# Nanobody mutations against a bacterial DUF5615 protein

The target was a bacterial DUF5615 domain-containing protein.

Target sequence: MTERYLANENFPGEMVRQLRNQGNDVLYAAESLVGSSDQAILDTALSQDRVVLTFDRDFGELVFRHRTPPASGIVLFRPGALSPNALLSFLQDFFASNPTVRNFFTVASPGQFRQVSLSDRRDAPL

Starting nanobody, numbered sequentially along the chain: QVQLAETGGGLVQPGGARTLSCAASESVFAIVIMGWYRQAPGKPRELVAEISIGREIKYGDSLKGRFTISRDNAANTVNLQMNNLAPEDTALYYCNAVTKDGNWRDHYWGQGTQVTVSS

A model of the two together, with the target as the first chain:
Amino acid sequence: MTERYLANENFPGEMVRQLRNQGNDVLYAAESLVGSSDQAILDTALSQDRVVLTFDRDFGELVFRHRTPPASGIVLFRPGALSPNALLSFLQDFFASNPTVRNFFTVASPGQFRQVSLSDRRDAPL
Amino acid sequence: QVQLAETGGGLVQPGGARTLSCAASESVFAIVIMGWYRQAPGKPRELVAEISIGREIKYGDSLKGRFTISRDNAANTVNLQMNNLAPEDTALYYCNAVTKDGNWRDHYWGQGTQVTVSS
């Protein structure tokens, strides 16, 4: 049920608060890693054993360029164009489904998600 | 893209029984797992039961042997037989399906069907 996350800078603060209230250990880049590069975010997540939460597609490219897993997991959210309330509902629904995200690259969309193991990622099209 | 259609929800008396059914649309990729999850208000979604294409079954820890899952691979349907229902079984029940496309696993959810056990 609980996990260790690194929420990237543009991840909604209200969702961070909710994840923390649910007992998760969330490092929030907007609080302590302002202006860090995507690579620095990945380096921090790996060193602290955290799953990255992001909307930034560039993380996918960085993950698939590395020969070894560059983080303990990555969730890339692709909600499309949503109002702020619908965006929060989408995120709440994703976490409520209780998916295993550690050791995976996960791409989440409304009503579905795709995953590939970080160990098998080199053979998977993005 | 798999679409899932749940049926069988509704109001039931304590001690009663109900069968939930879920049909998956045609899929280019094998549906390697089908299953049921539930979510009561204010609680996290929990596994009820899942069954693989090879008929390996996993039940959620909280069900106490009252539920039975079965699957028809030819029809891409999954059924959940629920017996001896109690008010704590009141929840929105979601069908889930997993397909495999190479190394990717795609997870799909239904809209959910409400089961309400009268208090």

All the structures and binding outcomes here were computed, and none was measured in an assay.

## CDR3 and the target strand

The first candidate, W104S+D106G+Y108D in the binder's CDR3, was far less likely to bind than the starting design, by the model. W104 had lain against target F105, V107, R114 to V116 and nearby residues, D106 had formed a salt bridge with target R114, and Y108 had rested on target Q112. With both rings and the salt bridge removed, the binder could not be placed reliably. No single mutation could be blamed, and the starting sequence remained the working design.

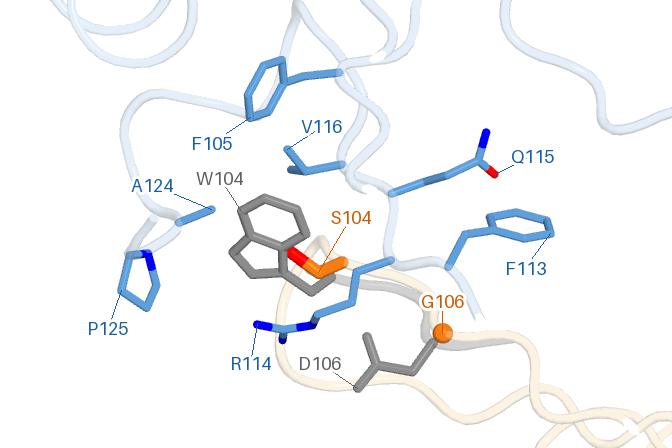
W104S+D106G is overlaid on the earlier pose near target F105, R114 and V116, with old side chains gray, new ones orange and target residues blue. Dashes in these pictures mark polar contacts in a single prediction; the text goes by what most predictions agree on, which may be fewer bonds.

H107L left predicted binding about where it was. Leucine kept the histidine's backbone hydrogen bond and packing with target F113, but gave up a hydrogen bond to target Q115, while binder W104 lost touch with target V107. The polar character of the histidine apparently added little. The mutation was not kept.

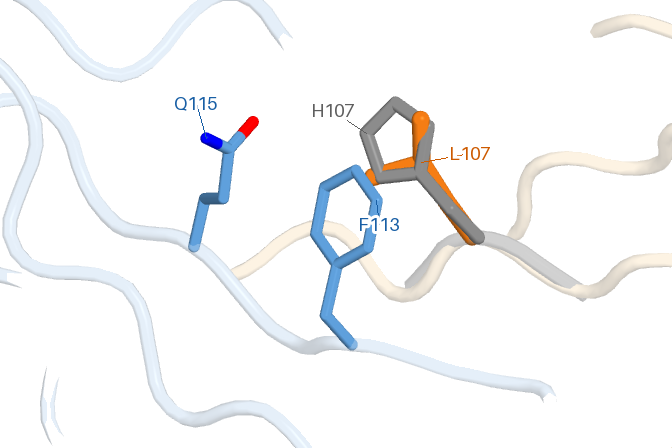
H107L is shown beside target F113 and Q115.

D106N was predicted to boost binding and became part of the working design. The neutral amide still lay against target R114, but the salt bridge was gone, as was the one from binder D101 to the same arginine. Binder W104 also lost its contact with target F64. These losses did not explain the gain, though they suggested that pairing charges with target R114 was dispensable.

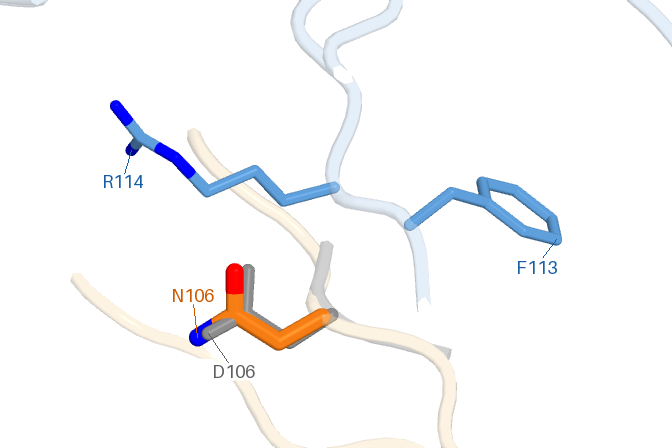
D106N is shown with target F113 and R114.

With W104Q+Y108W, the model rated binding far less likely, and the candidate was dropped. The contacts of binder W104 around target F105, V107 and V116, and of Y108 with target Q112, gave way to an uncertain placement. Glutamine offers much less nonpolar surface than an indole, a plausible cause, although the bulkier ring at 108 may have contributed.

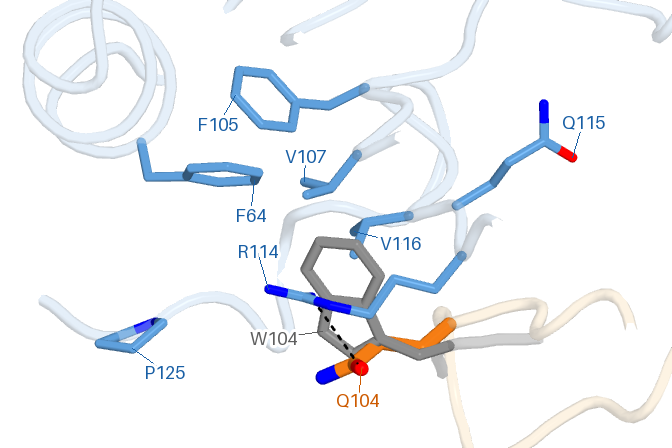
W104Q appears among target F64, F105, V107, R114 and V116.

## The surface from target F113 to A124

A30S+N103P+H107F was more likely to bind, by the model, and all three mutations were carried forward. Binder position 30, in CDR1, had no lasting contact with either side chain. At 103, a hydrogen bond to the backbone of target D120 was exchanged for proline packing against target V116, D123 and A124. F107 preserved the backbone bond to target F113 and lay against both that residue and target Q115. Broader nonpolar contact probably helped, but this candidate could not separate the contributions.

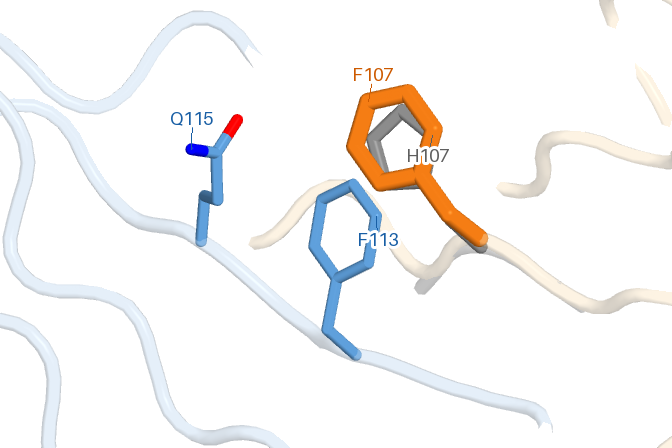
H107F is shown next to target F113 and Q115.

P103D+F107M+Y108W was predicted to diminish binding sharply and was set aside. It put a charge where proline had met target V116, D123 and A124, a flexible chain where phenylalanine had covered target F113 and Q115, and a larger ring by target Q112. No dependable arrangement of the complex emerged, so the damage could not be traced to one site.

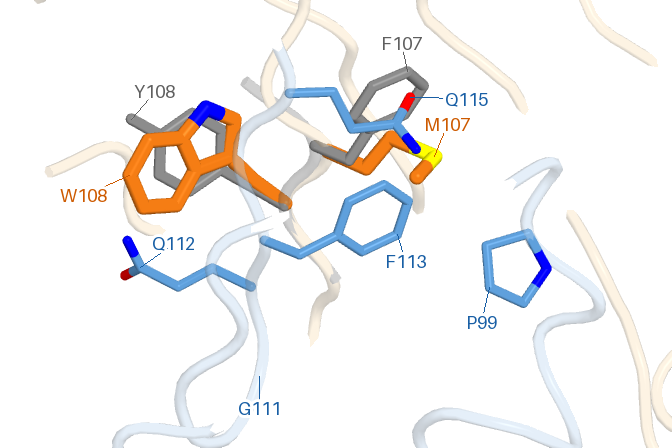
F107M+Y108W is superimposed on the earlier pose near target G111, Q112, F113 and Q115.

R105S+N106D made no appreciable difference to predicted binding, so the working design stood. Binder position 105 held target Q115 through a bond between backbones, which serine made just as arginine had. Aspartate at 106 restored the salt bridge to target R114 without a net benefit, again suggesting that this charge pair offered little, although the two mutations could have offset each other.

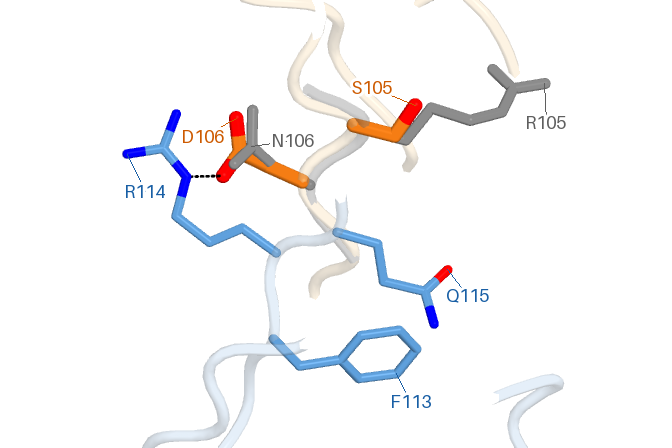
R105S+N106D is shown along target F113, R114 and Q115.

## CDR2 and the aromatic residues of CDR3

The I53K candidate, mutated in CDR2, was about as likely to bind as the working design, by the model. Neither isoleucine nor lysine made a persistent contact with the target, which probably explained why so different a side chain went unnoticed. Isoleucine was retained.

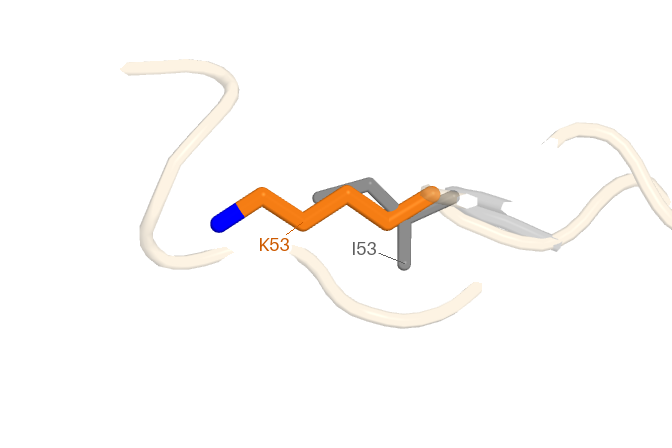
I53K is shown with no target residue near enough to draw.

W104P was predicted to diminish binding severely. The tryptophan had reached across target F64, F105, V107, R114 to V116 and A124, and had hydrogen-bonded to the backbone of target P125. With proline, the model found no convincing way to seat the binder. This single mutation isolated the importance of position 104, most likely as a broad hydrophobic anchor, though proline's backbone constraint may have added to the loss. Tryptophan stayed.

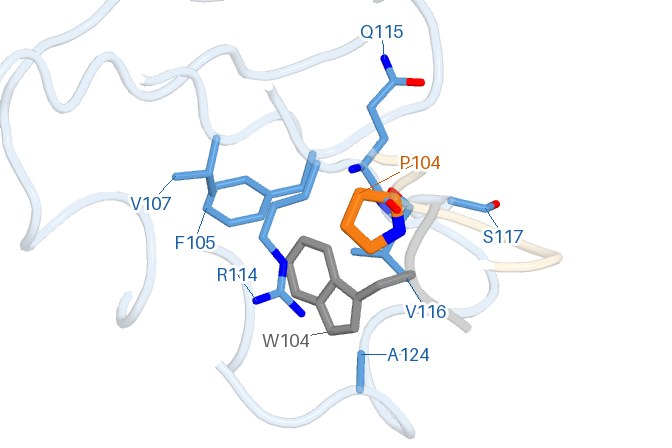
W104P is laid onto the earlier pose among target F105, V107, R114, V116 and A124.

F107L made the nanobody less likely to bind, by the model, and was not adopted. Leucine maintained the backbone bond and packing with target F113 but no longer reached target Q115. Leucine had earlier matched histidine here, so the comparison suggested that phenylalanine was the best suited of the three, its flat, nonpolar ring spanning two side chains on the same face of the target strand.

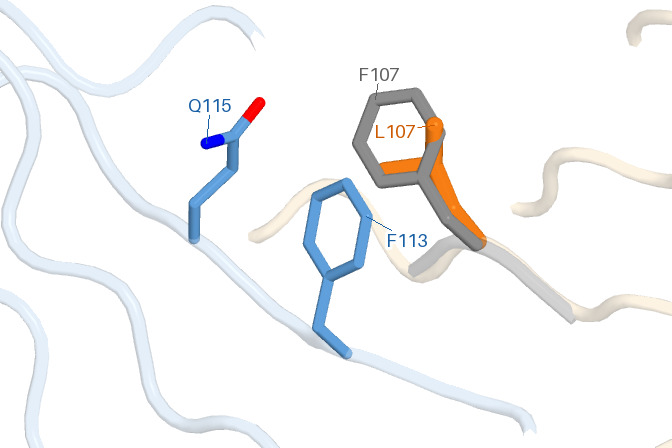
F107L is shown against target F113 and Q115.

Predicted binding fell steeply with W104D+R105K+F107V, which was discarded. A small carboxylate replaced the indole on the hydrophobic patch of target F105, V107 and V116, and a short valine replaced the ring over target F113 and Q115. Lysine at 105 was conservative by comparison, but the placement was too uncertain to show whether its backbone bond to target Q115 survived.

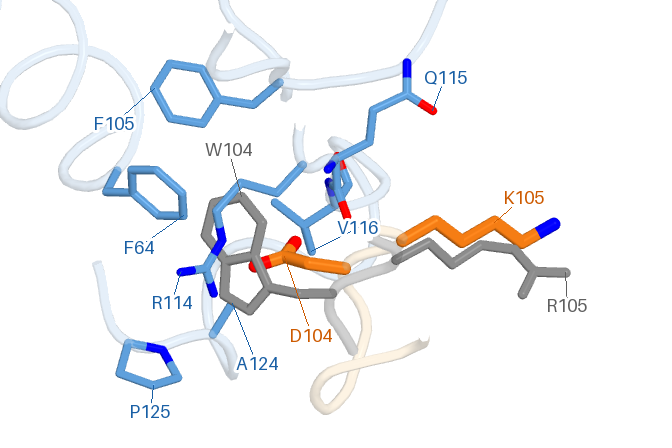
W104D+R105K is overlaid on the earlier pose near target F64, F105, Q115 and V116.

## The positions around binder W104

P103L+R105T was predicted to boost binding, and this candidate became the working design. Where proline had rested on target V116, D123 and A124, leucine only grazed target Q115, V116 and D120. Threonine kept the backbone bond to target Q115. The contacts therefore did not account for the improvement. Threonine's β-branched side chain favors an extended backbone and might have steadied the strand pairing, but neither mutation was tested alone.

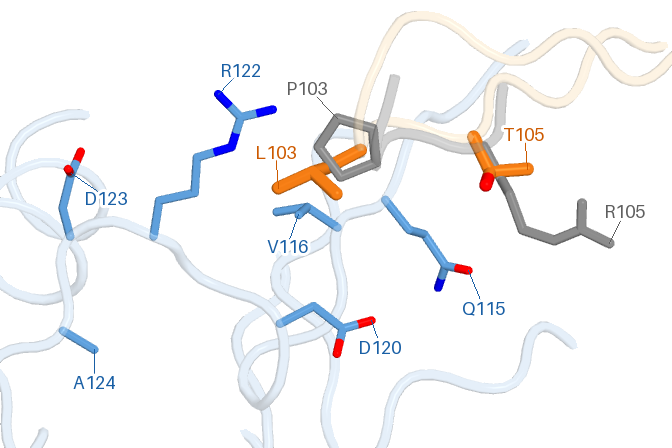
P103L+R105T is shown with target Q115, V116, D120, D123 and A124.

By the model, L103S+N106H+F107L was much less likely to bind. The binder took up a different pose, with S103 hydrogen-bonded to target R114 and H106 shifted from that arginine to target Q112. L107 still touched target F113, but its backbone now paired with target G111 instead. CDR3 appeared to have slipped along the strand into a less favorable register, and none of the mutations was kept.

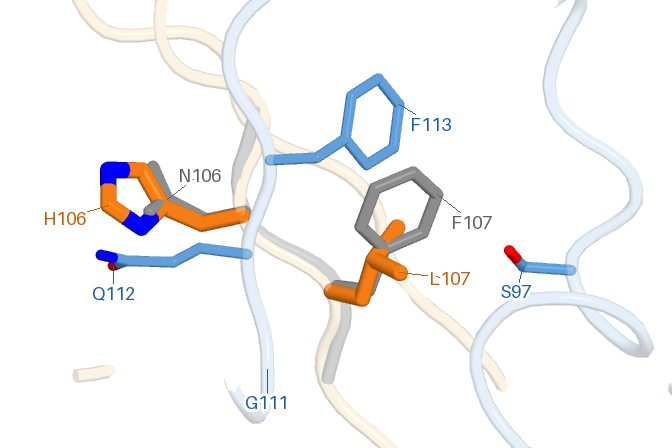
N106H+F107L is shown near target S97, G111, Q112 and F113, with the old binder laid onto the new pose.

L103W+N106G was predicted to diminish binding and was passed over. Tryptophan lay against target D120, D123 and A124, a fuller contact than leucine's, and binder W104 picked up target P125. Glycine, however, only brushed target F113 and R114, where asparagine had packed against the arginine. Losing that side chain, or loosening the backbone, may have outweighed the added contact, though the bulk at 103 could itself have been unfavorable.

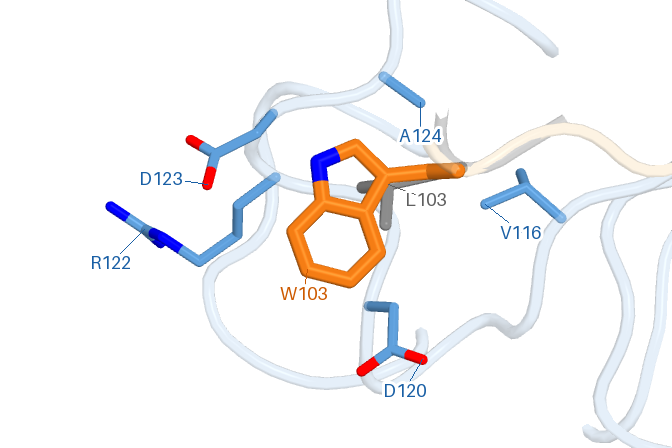
L103W appears beside target V116, D120, D123 and A124.

T105N lowered the modelled likelihood of binding, so threonine stayed. Both residues made the same backbone bond to target Q115, leaving no explanation in the contacts. With this mutation isolated, the side chain evidently mattered, perhaps because asparagine is less inclined than threonine to adopt a strand conformation.

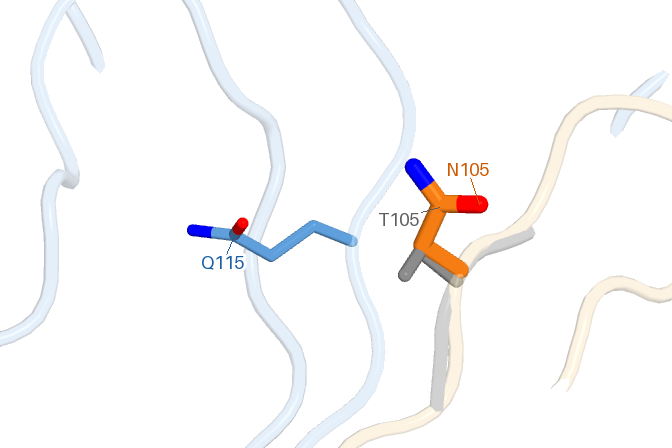
T105N is shown next to target Q115.

For L103K+Y108T, the prediction was greatly diminished binding, and the working design was unchanged. The nanobody sat differently, with lysine skimming target F113, R114 and Q115 and no longer reaching target V116 or D120. Threonine at 108 had no consistent contact to replace the tyrosine's with target Q112. That ring may have helped hold the pose, but its loss could not be separated from the new charge at 103.

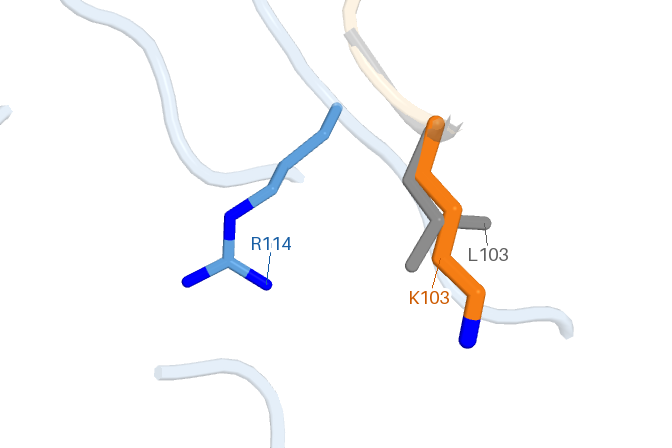
L103K is shown near target R114, with the old binder superimposed on the new pose.

L103I+T105S came out less likely to bind in the model and was not taken forward. Isoleucine settled against target V116 and R121, and serine preserved the backbone bond to target Q115. Once more, firmer contact from binder position 103 came without an overall gain. Serine lacks threonine's branching, which fitted the conformational reading of position 105 without proving it.

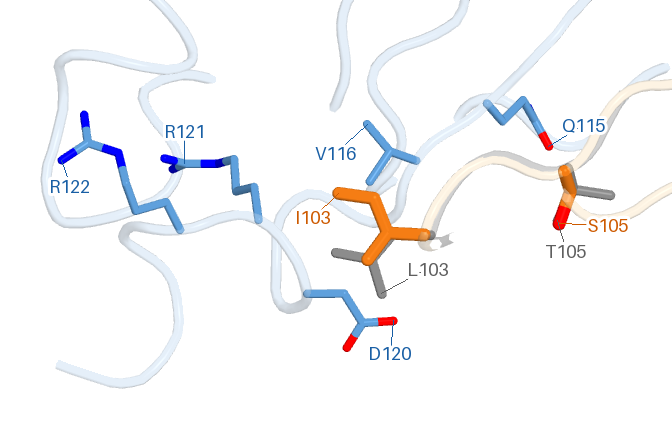
L103I+T105S is shown with target Q115, V116, D120 and R121.

L103R+W104L+T105Q was far less likely to bind, by the model, and was rejected. No trustworthy pose remained to compare with the tryptophan's contacts on target F105, V107 and R114 to V116. Leucine is hydrophobic but may have been too small to cover that patch, while the charge at 103 and the loss of threonine at 105 could also have contributed.

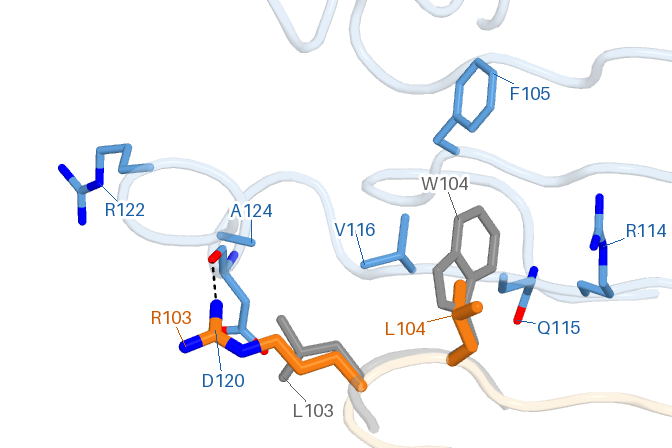
L103R+W104L appears among target F105, R114, V116, D120 and R122.

## The whole interface

The best design carried A30S+N103L+R105T+D106N+H107F relative to the starting nanobody. By the model it was far more likely to bind than the start, and its interface was predicted with confidence.

Final sequence: QVQLAETGGGLVQPGGARTLSCAASESVFSIVIMGWYRQAPGKPRELVAEISIGREIKYGDSLKGRFTISRDNAANTVNLQMNNLAPEDTALYYCNAVTKDGLWTNFYWGQGTQVTVSS

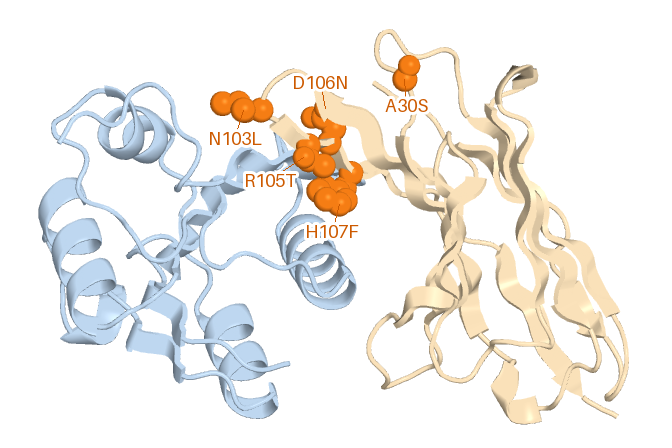
The final complex is shown with the target pale blue, the binder pale orange and the side chains that differ from the start as orange spheres.

The predictions favored a binder that paired with the target's strand, with backbone hydrogen bonds from binder positions 105, 107 and 109 to target Q115, F113 and G111, respectively. The binder's framework extended this interface to a target helix: R45 formed a salt bridge with target D93 and a backbone bond with target A96, and both R45 and W109 lay against target S97. Neither framework residue was varied.

Among the binder's side chains, the model favored tryptophan at 104 over target F105, V107 and V116, and phenylalanine at 107 across target F113 and Q115. It preferred threonine at 105, possibly for backbone shape, and neutral asparagine at 106 against target R114. Tyrosine at 108 seemed worth keeping on target Q112, although it was only ever mutated alongside other positions. Proline and leucine at 103 both appeared in improved candidates, hinting at a preference for a modest nonpolar residue.

Above all, the predictions argued against replacing binder W104, since every candidate that did so fared far worse. They also discouraged smaller aliphatic residues at 107 and asparagine at 105, and, less certainly, charge at 103 or glycine at 106. An added salt bridge or fuller contact with the target's C-terminal segment was no guarantee of better predicted binding.